The surface this binder covers is a largely hydrophobic patch where helices meet beta strands, with phenylalanines near its center and lysines and other polar residues around the rim. It belongs to an HU family DNA-binding protein from Bacteroidales, and the binder is a 66-residue minibinder that lays two helices across it.

Target sequence: MKKMTKQQLIEQISERTGLRRSEAKKAVEGAMQVISQALASGENVYLRGFGTFAVRNVGERKARIVATGAECVVPAHRTVKFKVSEELKNALNK

Starting binder: MSEETRELKEEALDTIAEDMQRAVDDLKEALAAPGEISPQQAYDMFLENILAAINTLVEAIEEAES

In silico complex, binder last:
């Protein structure tokens, strides 16, 4: 049973596309940089056939500190939800 | 496919969604601390976490079908 690693991903891309390994490596690393920067900046990322990283804004709210029972303010922040695509779900259920 | 097998596969799909959300949280934390690791190291870590989540999903699906 073979695990997919970064090196194996690059090898598979190189084999399937005909790109040299160095070219496939640059493409993989560039894609990760672009996706990572988009998510860090609050942009959604839609990967057709795989899934969607959806950035959510969570508003400020009040909460209680469990240890003391004191009230505190949880500041507004961003969270990310990932939703698997229907295409991937269907492929895995075959 | 049996109802039990379908439920196990749905649980695995929920798990990968949680793993991917955690991978993004880790990425944001790493990028917020650039003196500790480089941005390139943070991108590589994100890819590795994504691949780990996918490997875990595949193993869970294979076990559900066994």

Structures and outcomes are all computed, not measured, with each effect coming from a comparison of predicted interfaces. Every step makes substitutions in the parent sequence, meaning the best binder so far.

## Step 1: V24G

Binder V24, in helix 1, rests against target F53 and V80. With glycine there, the design ranks lower than the start and has no reliable bound pose. Glycine probably costs both hydrophobic contact and helix stability.

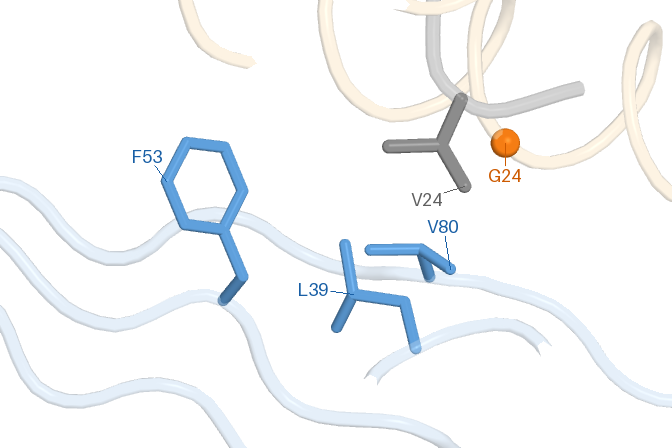
V24G beside target L39, F53 and V80, with the old side chain in gray, the new residue in orange and target residues in blue. Each close-up shows one of several predicted models, with close polar atoms joined by dashes; the text follows the consensus of the predictions, so the two can differ.

## Step 2: L47F

In helix 2, binder L47 lies against target K6 and M32. Predicted affinity falls with phenylalanine, so leucine stays. The pose is too uncertain to read contacts from, but a rigid ring may fit poorly in a space suited to leucine.

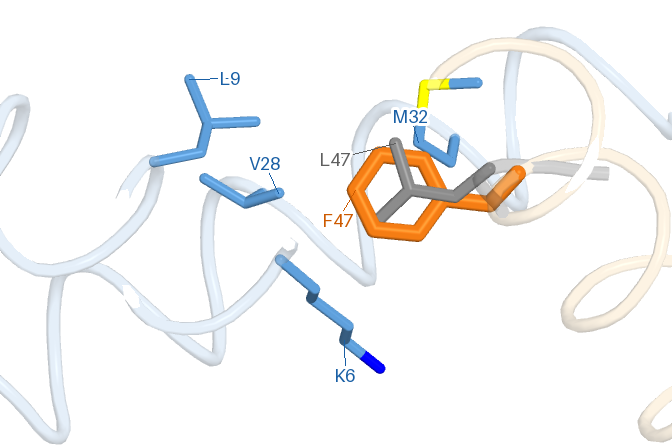
L47F with target K6, L9, V28 and M32.

## Step 3: L27W

Binder L27, in helix 1, touches target S36. The tryptophan variant ranks lower and is dropped. It cannot be placed on the target with confidence, perhaps because the indole is too bulky to sit so close to the target helix.

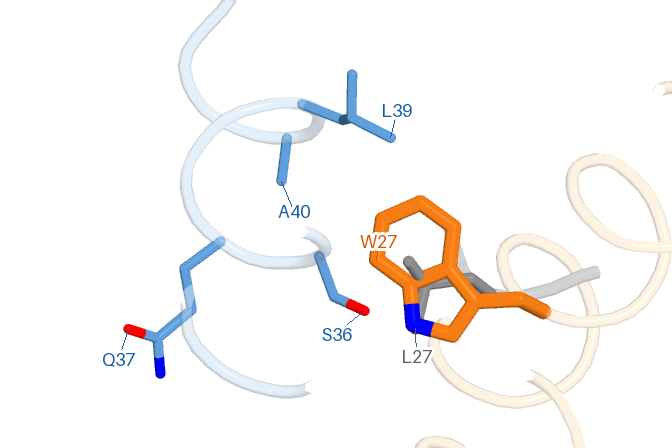
L27W near target S36, Q37, L39 and A40.

## Step 4: L51M and E62Q

Both positions are in binder helix 2, where L51 meets target T5 and K6, and E62 meets target M1. The pair ranks lower, leaving the start as the parent sequence. Without a dependable pose or separate variants, neither substitution can be singled out as the cause.

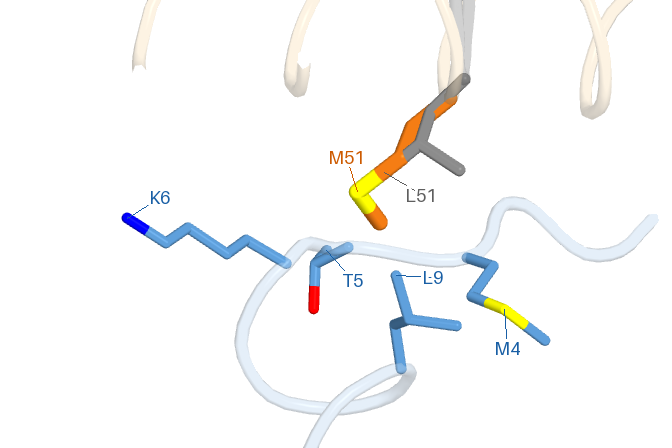
L51M alongside target M4, T5, K6 and L9.

## Step 5: K28L

Binder K28, in helix 1, only grazes target R78. With leucine, predicted affinity rises sharply, and this variant becomes the parent sequence.

L28 settles against target A40. Binder V24 also gains contact with target L39, while binder Y43 loses its packing against target Q37. The likely benefit is twofold: leucine extends the hydrophobic face of the helix, and a positive charge no longer sits near a target arginine.

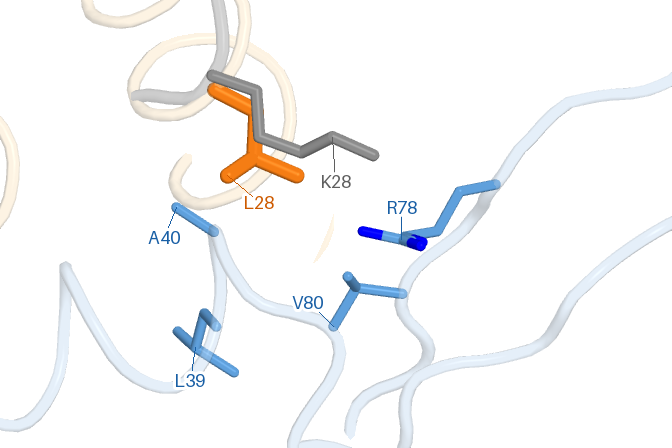
K28L among target L39, A40, R78 and V80.

## Step 6: M1Y and E10T

Binder M1, in the N-terminal loop, brushes target N93, while E10 in helix 1 makes no consistent target contact. This variant ranks far lower, and neither substitution is kept. No trustworthy pose emerges, so contacts cannot explain the loss. Threonine's weaker preference for helices is one possible contributor.

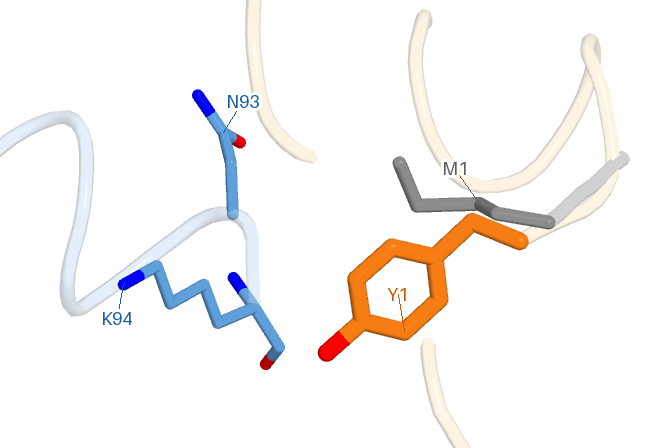
M1Y next to target N93 and K94.

## Step 7: I16F and Q21S

In binder helix 1, I16 just reaches target F82 and V84. Binder Q21 lies against target K81 and F82 and hydrogen bonds to the F82 backbone. The double substitution ranks far higher, and both changes join K28L in the parent sequence.

F16 now nestles against target F50, F82 and V84. S21 keeps the K81 contact and the backbone hydrogen bond with a shorter side chain. Elsewhere, binder K9 reaches target N93, and binder D44 is no longer close to the like-charged target E29. A ring filling out the aromatic cluster is a plausible explanation, although this step cannot divide the credit.

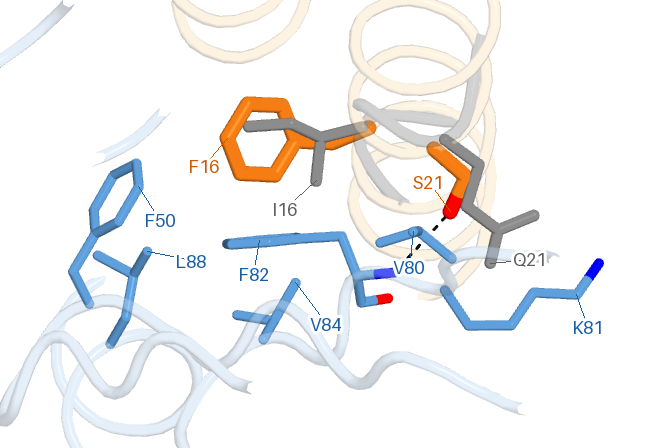
I16F and Q21S with target F50, V80, K81, F82, V84 and L88.

## Step 8: L47F

The substitution from step 2 returns in the current parent sequence, where binder L47 still contacts target K6 and M32. Predicted affinity falls steeply, and leucine is retained.

F47 touches target L9 and V28 as well as K6 and M32, but the salt bridge from binder D44 to target K6 disappears. The ring probably crowds the site and disturbs its neighbors. Touching more residues need not mean fitting better.

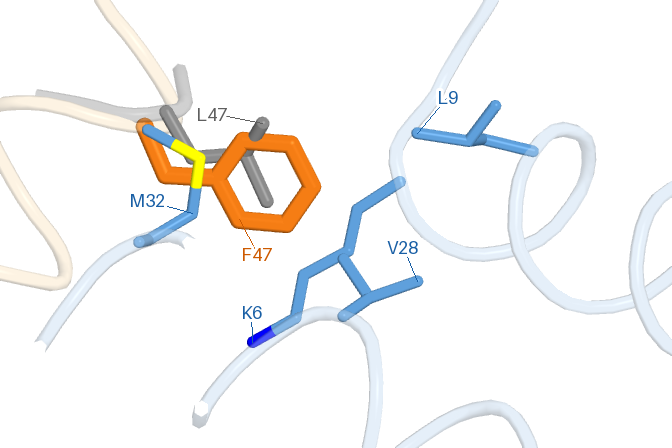
L47F amid target K6, L9, V28 and M32.

## Step 9: A17S and L27E

On binder helix 1, A17 lightly touches target F82 and V84, and L27 leans on target S36. The variant ranks about level with the parent sequence, which stays as it is.

S17 remains marginal, while E27 hydrogen bonds to target S36. Binder F46 shifts from target L39 toward I35 and S36, and binder Y43 loses its hydrogen bond to target Q37. Unless opposing effects cancel, position 27 seems to accept a flexible polar residue more readily than bulky tryptophan.

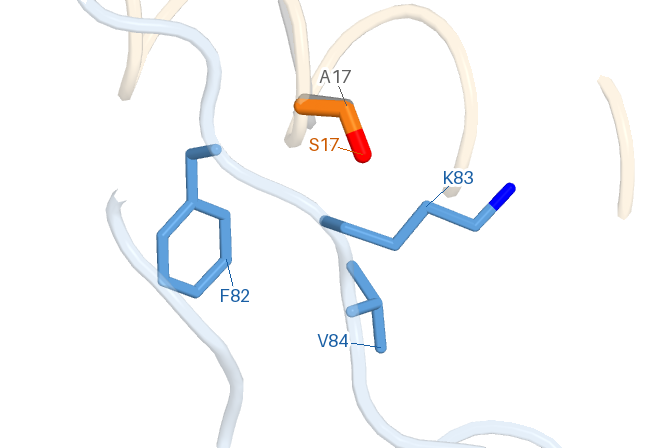
A17S beside target F82, K83 and V84.

## Step 10: Y43R

Binder Y43, in helix 2, covers target Q33 and S36 and hydrogen bonds to Q37. Arginine ranks lower and is not carried forward.

R43 still contacts Q33 and S36 but lacks the hydrogen bond, and a distant salt bridge from binder E59 to target K3 is also lost. Since the Q37 bond vanishes in step 9 at no net cost, the flat tyrosine ring may matter more than its hydroxyl.

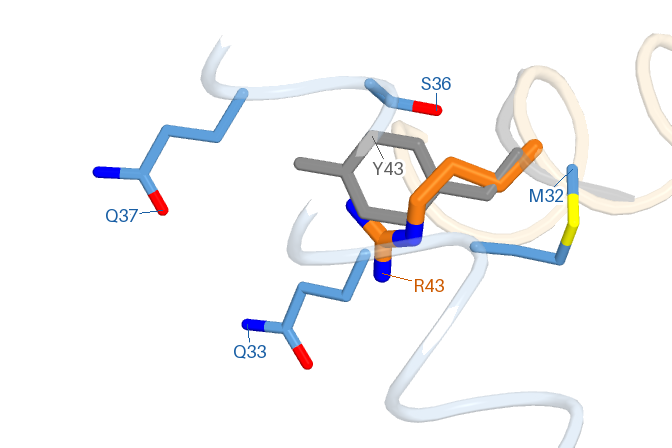
Y43R facing target M32, Q33, S36 and Q37.

## Step 11: I61V

Late in helix 2, binder I61 makes glancing contact with target L92. Predicted affinity holds roughly steady with valine, and the parent sequence keeps isoleucine. V61 rests against L92, while binder K9 loses its packing on target N93. This peripheral position appears indifferent to one methylene group.

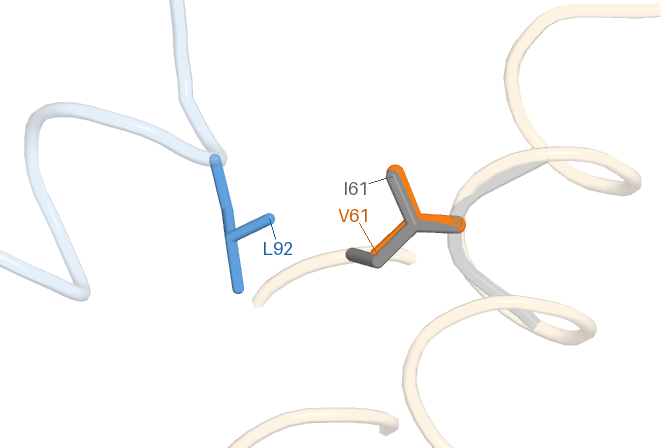
I61V next to target L92.

## Step 12: Y43T and L57F

In binder helix 2, Y43 contacts target Q33, S36 and Q37, and L57 sits against target L92. Together these substitutions rank lower and are discarded.

T43 touches target M32 and Q33 but gives up S36 and Q37, whereas F57 keeps the same partner as leucine. Threonine may be too short to cover the tyrosine's footprint, though a cost from F57 cannot be excluded.

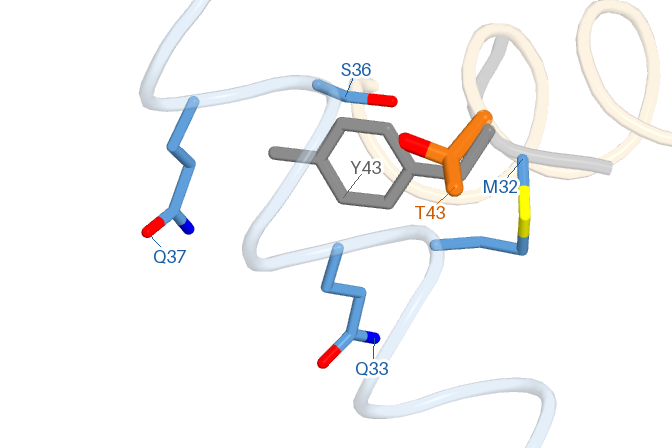
Y43T with target M32, Q33, S36 and Q37.

## Step 13: M1T and N55Q

Binder M1 lies against target N93. In helix 2, binder N55 contacts target K3 and hydrogen bonds to the backbone of target M4. Predicted affinity falls with this pair, so the parent sequence stands.

T1 has no lasting target contact. Q55 still touches K3 but loses the hydrogen bond, and the binder E59 salt bridge goes too. Backbone hydrogen bonds demand precise geometry, which the longer glutamine may miss, but either substitution could be responsible.

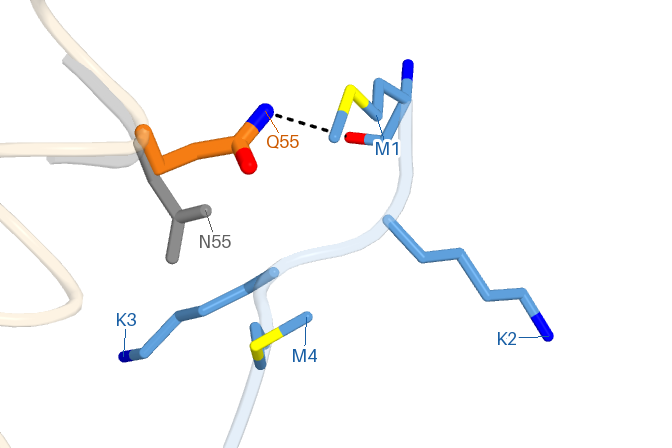
N55Q along target M1, K2, K3 and M4.

## Step 14: L47F and E59S

Binder L47 sits against target K6 and M32, and E59, further along helix 2, pairs with target K3. The combination ranks far lower and is set aside.

F47 again reaches target L9 and V28, and the bridge between binder D44 and target K6 again breaks. S59 finds no regular partner. Step 8 shows that L47F alone is enough for a large drop.

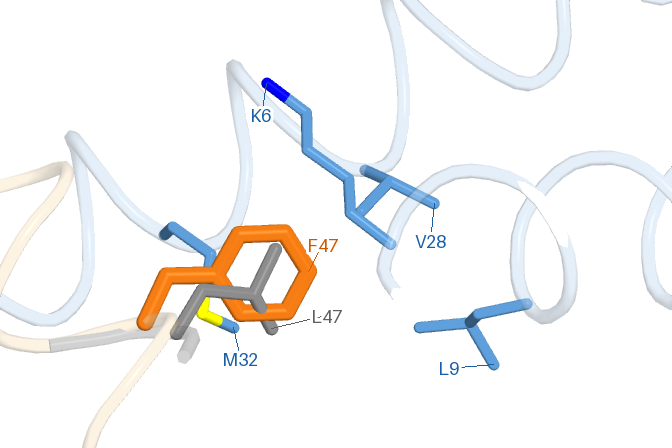
L47F surrounded by target K6, L9, V28 and M32.

## Step 15: E59N

Here only binder E59, the salt bridge partner of target K3, changes. The ranking is essentially unmoved, and E59 remains in the parent sequence.

N59 loses the bridge and only skims target K2. Exposed ion pairs often contribute little because water competes for them. Losing this one is therefore unlikely to explain steps 10 and 13.

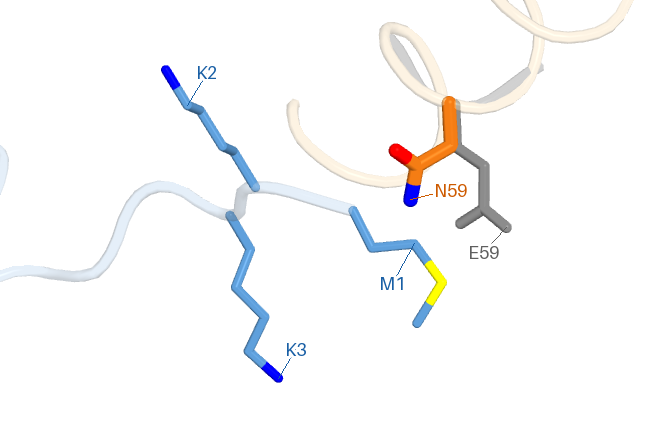
E59N near target M1, K2 and K3.

## Step 16: Y43I

Isoleucine replaces binder Y43, which spans target Q33, S36 and Q37. The result ranks lower, so tyrosine stays.

I43 contacts target M32, Q33 and S36 but cannot hydrogen bond to Q37. New contacts from binder L28 to target L39 and binder Q40 to target Q33 do not make up the difference. All three replacements are consistent with a preference for tyrosine's broad ring and polar tip.

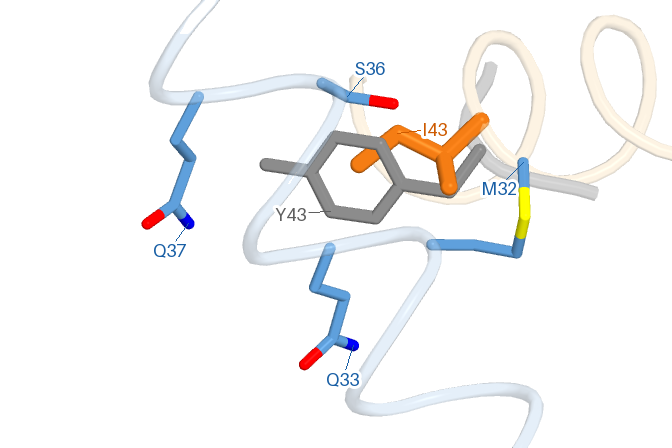
Y43I against target M32, Q33, S36 and Q37.

## Step 17: F16A and D25E

In binder helix 1, F16 sits among target F50, F82 and V84, while D25 hardly reaches target V80. Predicted affinity falls a long way, and both substitutions are rejected.

A16 has no persistent target contact, E25 is as marginal as the aspartate, and binder M20 loses target F53. Binder L13 and I50 pick up target V84 and F53, respectively. Removing the ring is the likelier cause, although D25E is not tested separately.

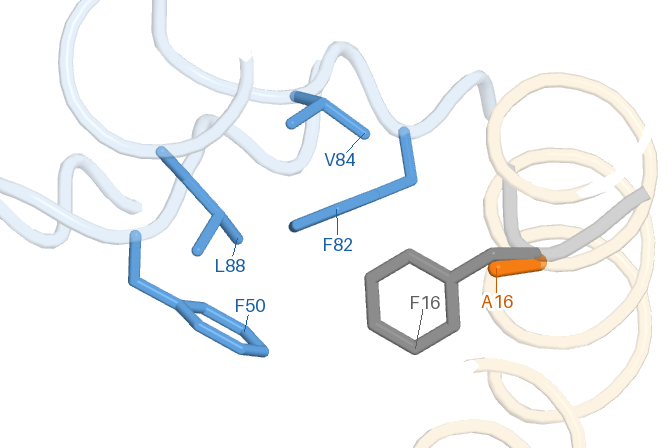
F16A with target F50, F82, V84 and L88.

## Step 18: I50L

Binder I50, in helix 2, makes only faint contact with target M32. Leucine ranks about the same and is not adopted. L50 grazes target M32 and F53, suggesting that neither isomer reaches far enough for its branching to matter.

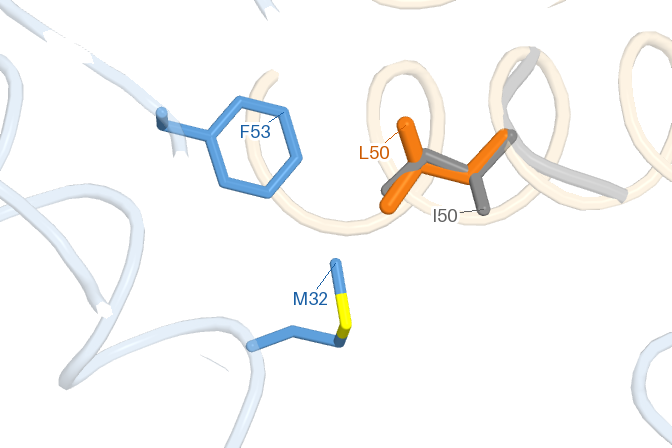
I50L near target M32 and F53.

## The best design and what the target wants

The best design is the parent sequence from step 7. It carries I16F, Q21S and K28L, ranks far higher than the start, and has a confidently predicted interface.

Final binder: MSEETRELKEEALDTFAEDMSRAVDDLLEALAAPGEISPQQAYDMFLENILAAINTLVEAIEEAES

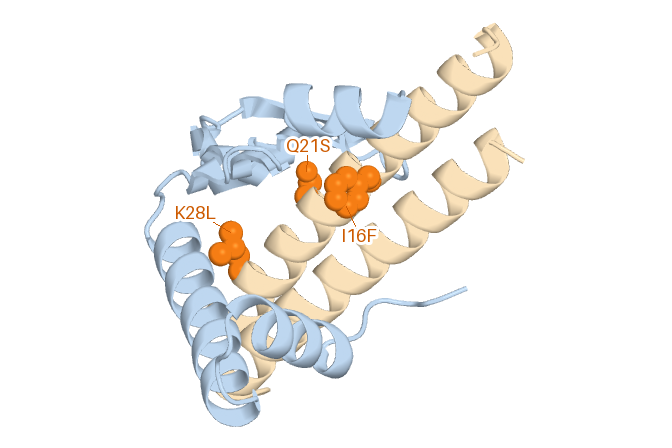
The whole final complex, with the target in pale blue, the binder in pale orange and the side chains that differ from the start as orange spheres.

The predictions favor a long hydrophobic face on binder helix 1: an aromatic ring at 16 against target F50, F82 and V84, valine at 24 against target L39, F53 and V80, and leucine at 28 beside target A40. Serine at 21 suffices to bond to the target F82 backbone, though its benefit is never separated from that of F16. Binder M20, F46 and I54 also contact the central phenylalanines but are not varied.

On helix 2, they favor tyrosine at 43 and leucine at 47, with binder D44 paired to target K6. Binder L51, N55 and L57 are reasonable to keep, on the weaker evidence of paired substitutions. Binder positions 17, 50, 59 and 61 appear to tolerate modest changes.

For predicted affinity, avoid phenylalanine at 47 above all, along with glycine at 24, tryptophan at 27, lysine at 28, arginine or isoleucine at 43, and probably a small side chain at 16.